Side-chain recognition between a minibinder and ribosomal protein S24e

The target is the archaeal protein S24e, a component of the small (30S) ribosomal subunit. Its binding site combines hydrophobic side chains, accessible backbone and several charged groups, most of them acidic.

Target sequence: MQVIDRKDNPLLNRVEIRFVWDHPNSPTPDLSQMVSAAAKAEPGSKEELIFIKNVSTRFGMPRTTGLALVYSTEEASSIEPDFIVERHKKVRGDDSVADGEGGDE

The binder is a helical miniprotein of 84 residues.

Starting sequence: SRRMRRRRILKRARKLLAIFFRRLDAKFGKGTAIVRRIKRRLRRAMYRKVDRALNNEPDKSDDQLGDQVIDYLAGLYERIEANL

A model of the two together, with the target as the first chain:
């Protein structure tokens, strides 16, 4: 992962990382790979507060671009769309978390 | 439906305003006239912007319109805070 631009956004309590990923003999990176790479690029970040958005790969080019949003708090991350939050929740390696385990008693 | 789209976009915008309202309360005092006035202005701006976004660009996704509203409100808040 190559970081093109890093912007600290203190008002939204997040860092905004624009990246490019060259994968010349590999498949497009999955969400987990992009989250892990963003975490390494932003020391002190928490993977559970990283959201990958705007992923784009051009046809015939082994290059993927995207946006990594690194939130400092869970409250701040709540402005993300629910489907983005759920998509990343499933990817973060909490394999024991199932929808049926929610707050129902 | 446009009603459901509006609701989804507002849900995100309200979460942002809750963050800004806590910041205003902490910095300038909960219940003060200036804080109440700013909160009212931000709420009005939120509703107006959501409705304009849906009217002007109905073919954009709720996520795209929601992101536009978030960016707009953050910019508005920054300008308001800078003038306090």
């Amino acid at each position: 992962m190559q970081v093109i631009d890093r912007k600290d956004n203190p008002l939204l309590n997040r860092v905004e990382i624009r990246f490019v990923w060259d994968h010349p003999n590999s498949p497009t990176p999955d969400l987990s790979q992009m989250v892990s790479a963003a975490a390494k690029a932003e020391p002190g970040s928490k993977e559970e507060l990283i959201f990958i958005k705007n992923v784009s790969t051009r046809f015939g080019m082994p290059r993927t671009t995207g946006l990594a949003l690194v939130y400092s708090t869970e409250e701040a991350s709540s402005i993300e769309p629910d489907f983005i939050v759920e998509r990343h929740k499933k990817v973060r390696g909490d394999d024991s978390v199932a929808d049926g385990e929610g707050g129902d008693e | 439906s446009r009603r459901m789209r509006r609701r989804r976009i507002l849900k995100r915008a309200r979460k942002l305003l809750a963050i800004f309202f806590r910041r205003l309360d902490a910095k300038f005092g909960k219940g003060t006239a200036i804080v109440r006035r700013i909160k009212r202005r931000l709420r009005r701006a939120m509703y107006r912007k959501v409705d304009r976004a849906l009217n002007n660009e109905p073919d954009k996704s709720d996520d795209q319109l929601g992101d536009q509203v978030i960016d707009y409100l953050a910019g508005l808040y920054e300008r308001i805070e800078a003038n306090l």

On the target, the site takes in L11 through R14, the strand residue K53, and a stretch of helix and loop from E75 to F83. The binder meets it with its first and third helices. Each mutant is made from the best design so far, called the incumbent, and compared with it. All structures and outcomes here are computed rather than measured.

R12E is predicted to weaken binding to the target greatly. In the incumbent, R12 of the first helix hydrogen bonds to the backbone of target I79 and rests against target E80 and P81, despite the nearby positive charge of target K53. With glutamate, the binder has no reliably modelled position. The shorter, acidic side chain cannot donate that hydrogen bond and may be repelled by target E80.

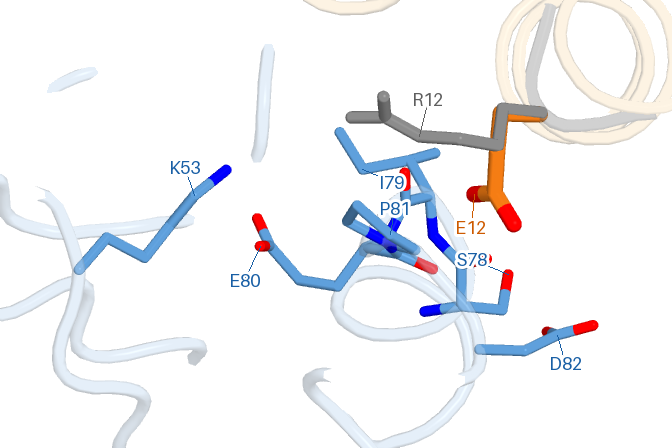
R12E laid onto the incumbent's pose, with the old side chain in gray, the new one in orange, and target residues including K53, I79, E80 and P81 in blue. Dashes in these pictures mark polar contacts in a single prediction; some don't hold up in repeat predictions, and the text doesn't count them.

Incorporating R12F is expected to reduce affinity sharply. Phenylalanine could in principle lie against target P81, but its ring offers no hydrogen bond donor to the backbone of target I79, and no convincing complex emerges. Bulk alone appears to be a poor substitute for arginine.

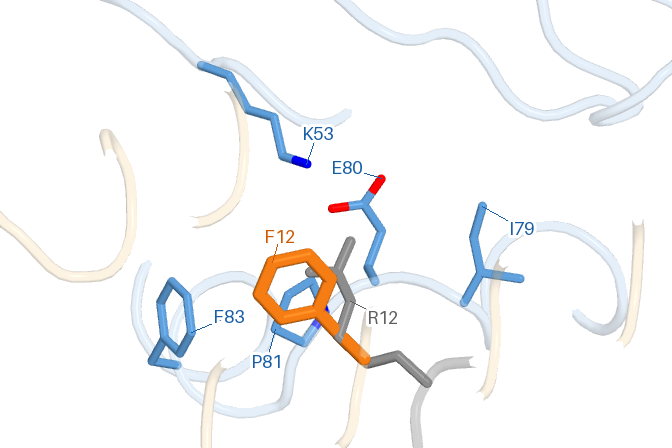
R12F beside target K53, I79, E80, P81 and F83.

Following K11W, the modelled complex is less stable. Binder K11, in the first helix, forms a salt bridge with target D82, whereas tryptophan finds no lasting partner. The likely cost is an ion pair given up with no packing in return.

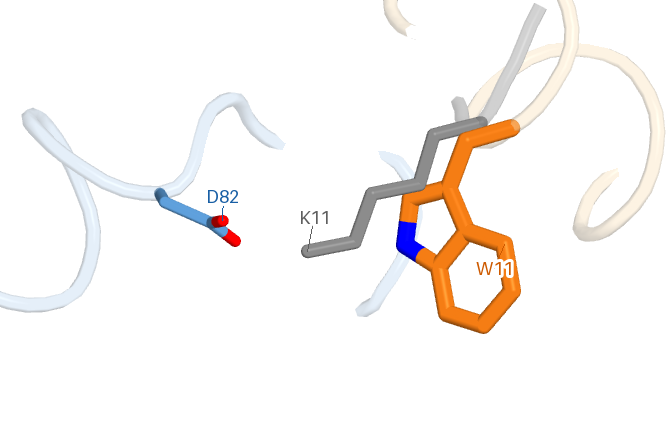
K11W with target D82.

The computed effect of I70K is strongly unfavorable for binding. I70, in the binder's third helix, sits against target L12 and I79, bridging the two segments of the site. The lysine mutant cannot be placed with confidence, plausibly because a charge between these hydrophobic residues would have to shed water without adequate compensation.

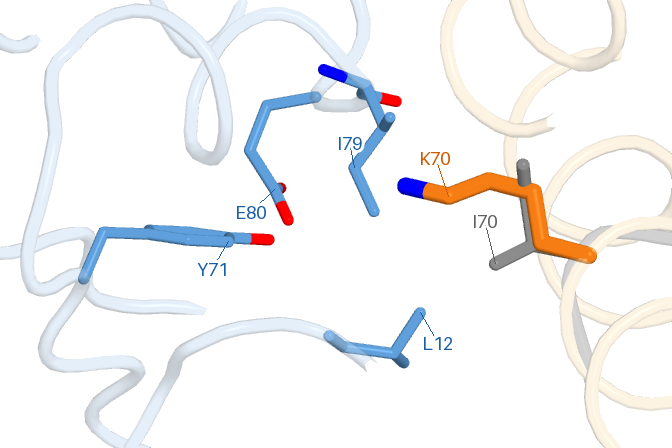
I70K laid onto the incumbent's pose, among target L12, Y71, I79 and E80.

Once K15E is introduced, the design becomes a weaker binder in the prediction. K15 of the first helix leans on target S78. Glutamate only grazes target S78 and I79, and binder I19, a turn away, loses its contact with target E75. A carboxylate probably sits poorly against this already acidic stretch.

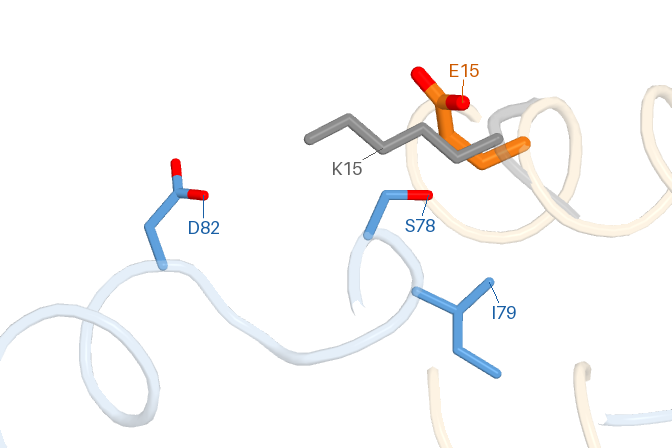
K15E near target S78, I79 and D82.

With K11R, predicted affinity stays about level with the incumbent's. The charge is conserved, yet the salt bridge to target D82 fades to a glancing contact. Elsewhere, binder R23 gains a hydrogen bond to the backbone of target P10 and packing against target L11. These changes may offset one another, and the incumbent keeps its lysine.

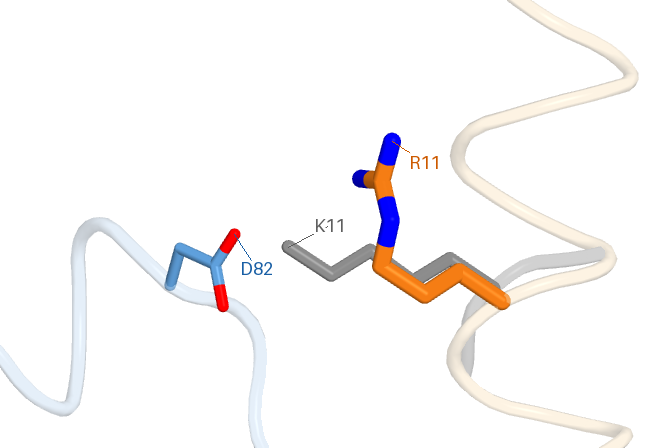
K11R with target D82.

R12Y greatly weakens predicted binding. Tyrosine has a hydroxyl that can donate a hydrogen bond, but no dependable arrangement replaces the one arginine makes with target I79, E80 and P81. This suggests that arginine's charge or flexible reach matters as well.

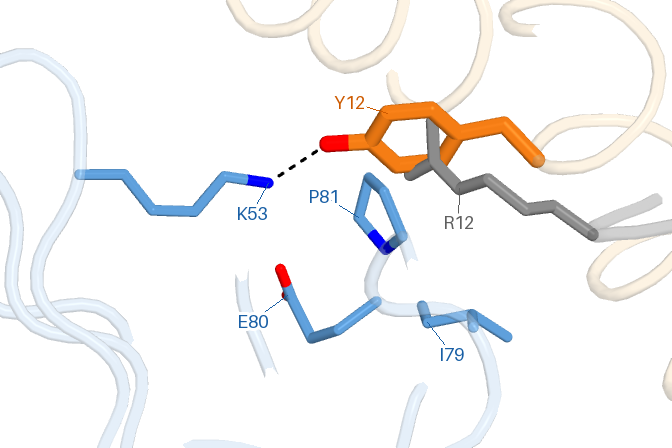
R12Y beside target K53, I79, E80 and P81.

Incorporating R43E is not expected to alter affinity appreciably. The position lies in the binder's second helix, where neither side chain keeps contact with the target. That probably explains why a full charge reversal is tolerated, and the mutation is not retained.

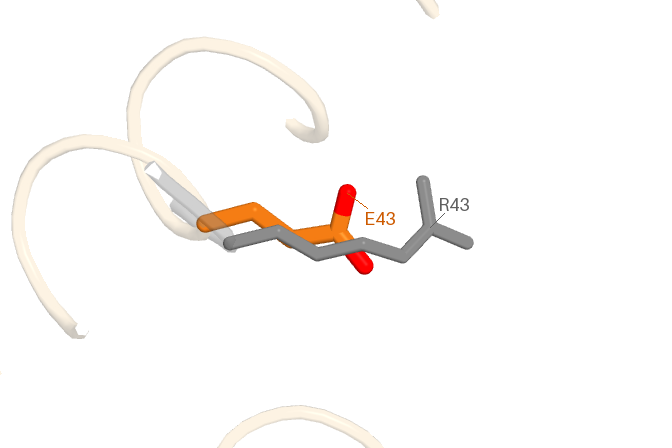
R43E, with no target residue close enough to be drawn.

Following L16Y, the complex is predicted to be far less stable. L16 of the first helix nestles against target L12 and I79, the same pair that binder I70 touches. With tyrosine, the binding geometry becomes uncertain. The space seems to suit a compact aliphatic group better than a long ring with a polar tip.

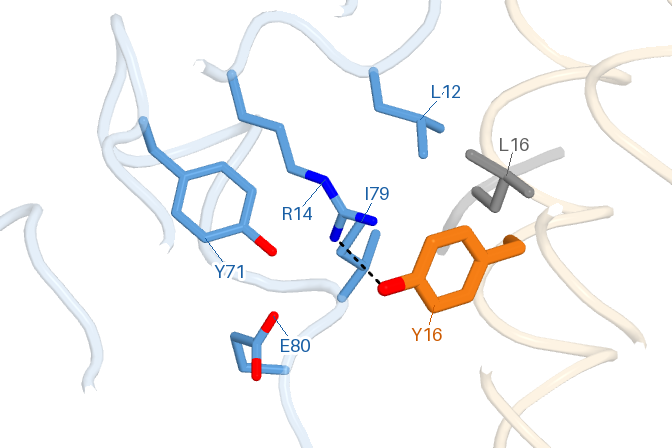
L16Y among target L12, R14, Y71, I79 and E80.

The computed effect of D71N is favorable for binding. D71, in the third helix, only brushes target R14, and asparagine lightly touches both target L12 and R14. The clearer changes lie elsewhere: binder R23 gains hydrogen bonds to target N13 and the backbone of target L11, while binder L16 loses contact with target I79. Removing a charge beside the hydrophobic patch may let the helices settle differently, although the local contacts alone do not explain the gain. This mutant becomes the incumbent.

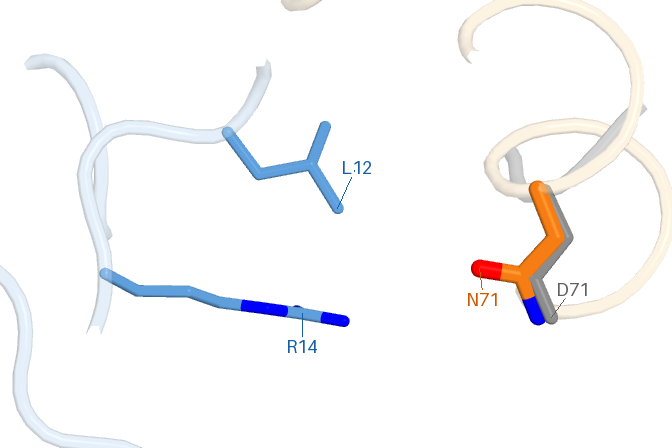
D71N near target L12 and R14.

Once E78K is introduced, the modelled binder is neither appreciably tighter nor weaker. Both glutamate and lysine at this third-helix position lie against target L11, which suggests that the contact uses their methylene groups and cares little about charge. Binder D63 gains a salt bridge with target K53, with no evident net benefit. E78K is not carried forward.

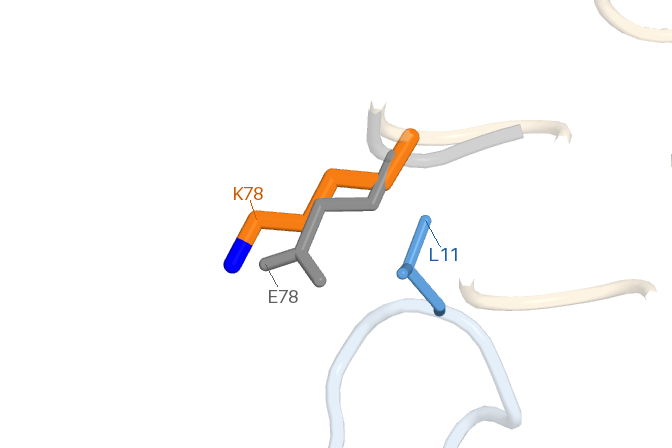
E78K with target L11.

With D63S, predicted affinity improves over the incumbent's. D63 of the third helix presses against target P81 and F83, while serine keeps only the contact with F83. Aspartate is costly to desolvate against nonpolar rings, so a small neutral residue may be the better neighbor even though it touches less. The incumbent now carries D71N+D63S.

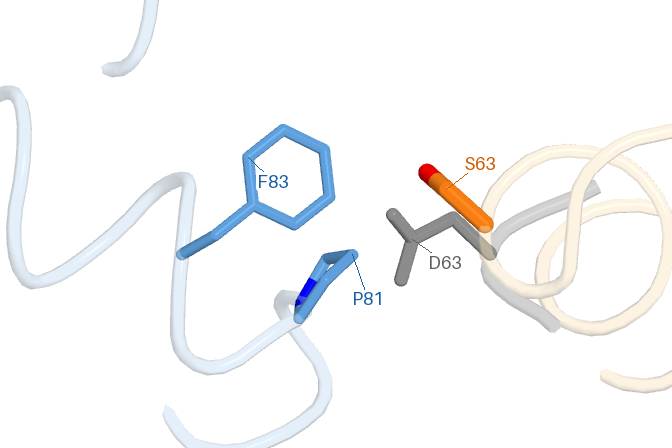
D63S beside target P81 and F83.

I19R is predicted to strengthen binding to the target. Isoleucine at this first-helix position rests against target E75. Arginine instead hydrogen bonds to the backbone of target L11 and lies along target A76, and binder K15 gains a hydrogen bond to the backbone of target S78. The benefit plausibly comes from these backbone bonds, since the new arginine forms no salt bridge. I19R joins the incumbent.

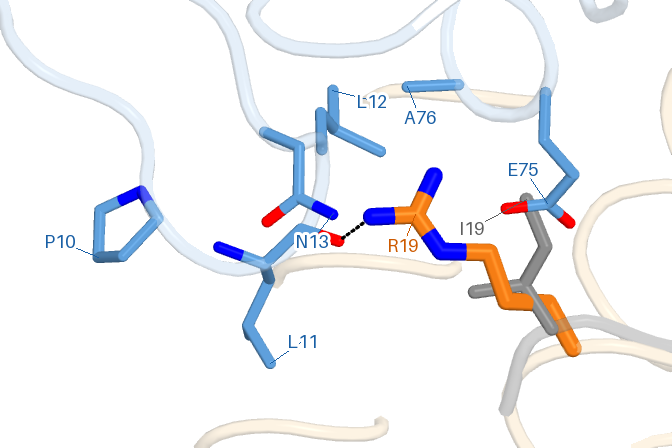
I19R among target P10, L11, L12, N13, E75 and A76.

Incorporating F20I is expected to reduce affinity. In the incumbent, F20 of the first helix contacts target L11. Isoleucine does too, but binder E78 loses its own contact with that leucine. A side chain branched close to the backbone may fit less well here and disturb the surrounding packing. Phenylalanine stays.

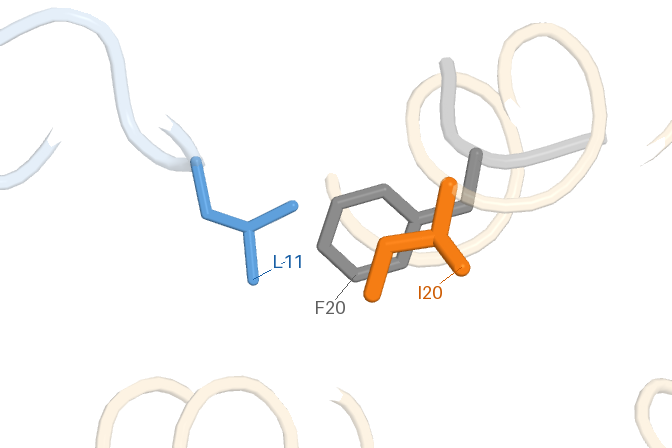
F20I with target L11.

Following R12Y, now made in the incumbent bearing D71N+D63S+I19R, the modelled complex is far less stable. This time tyrosine has a defined place, lying against target I79, E80 and P81 and hydrogen bonding to both the backbone and side chain of target D82. However, arginine's bond to the backbone of target I79 is gone, and binder R19 shifts its backbone hydrogen bond from target L11 to target A76. The new contacts apparently cannot make up for the original bonds and the positive charge, so R12 stays.

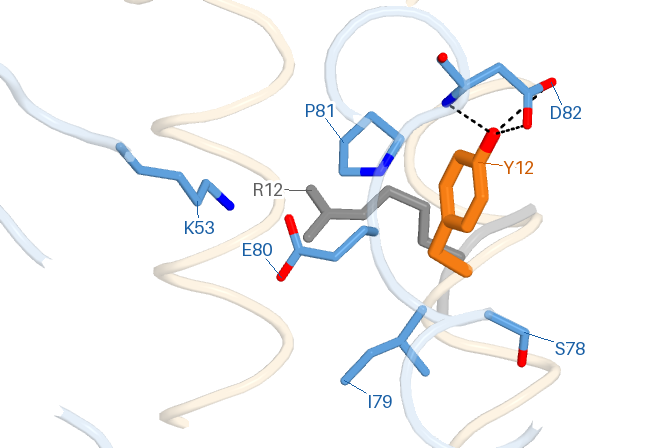
R12Y among target K53, S78, I79, E80, P81 and D82.

The computed effect of R22K is essentially neutral for binding. R22 of the first helix forms a salt bridge with target E75, whereas lysine makes no persistent contact. This ion pair seems to contribute little, as is common where water competes for both charges. The incumbent is unchanged.

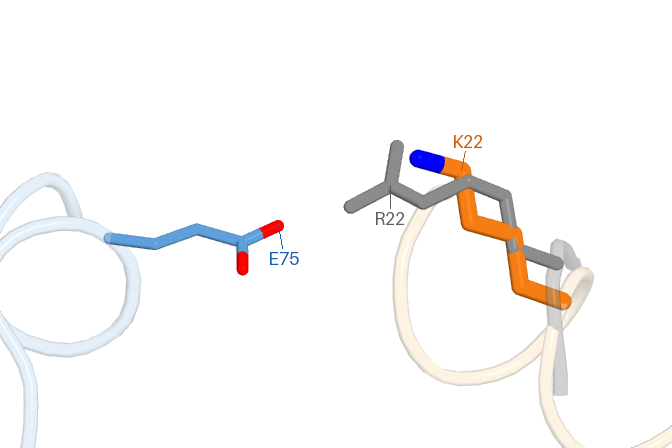
R22K with target E75.

Once F20L is introduced, the design is predicted to bind about as tightly as the incumbent. Leucine preserves the contact with target L11 and, unlike isoleucine, costs no neighboring contact. An aromatic ring thus appears dispensable, while the position of the branch may matter. The incumbent keeps F20.

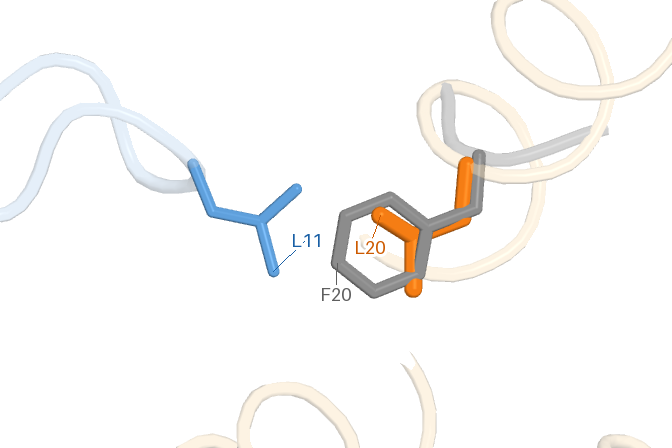
F20L with target L11.

The best design overall is I19R+D63S+D71N. It is predicted to bind far better than the starting design, and its interface is modelled with confidence.

Final sequence: SRRMRRRRILKRARKLLARFFRRLDAKFGKGTAIVRRIKRRLRRAMYRKVDRALNNEPDKSDSQLGDQVINYLAGLYERIEANL

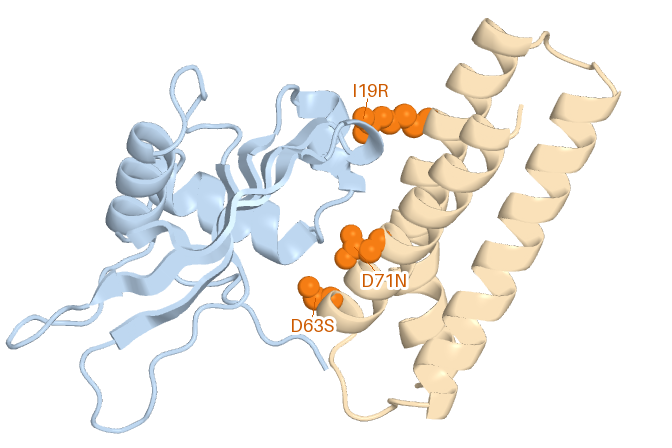
The whole final complex, with the target in pale blue, the binder in pale orange, and the side chains of I19R+D63S+D71N as orange spheres.

The predictions favor a binder that covers the target's hydrophobic patch with well-fitted nonpolar groups. Binder L16, I70 and A74 meet target L12, with I70 also reaching target I79, while binder F20, Y77 and E78 gather around target L11. Tyrosine at binder position 16 and lysine at 70 are strongly disfavored. Position 20 accepts phenylalanine or leucine more readily than isoleucine.

Around this patch, the predictions favor long, basic side chains on the first helix, particularly those that reach the target's backbone. Binder R12 bonds to target I79, binder K15 to target S78, and binder R19 to target L11. Glutamate, phenylalanine and tyrosine are all very costly at position 12, and glutamate is also unfavorable at 15. Position 11, near target D82, takes lysine or arginine in preference to tryptophan.

On the third helix, neutral polar residues are favored over aspartate at the edges of the nonpolar surface: serine at 63, beside target F83, and asparagine at 71, near target L12 and R14. Binder D67 keeps its salt bridge with target K53, although no mutant tests its worth. The substitutions made at binder positions 22, 43 and 78 have little effect on predicted affinity, which appears to rest mainly on hydrophobic fit and on basic side chains that hydrogen bond to the target's backbone.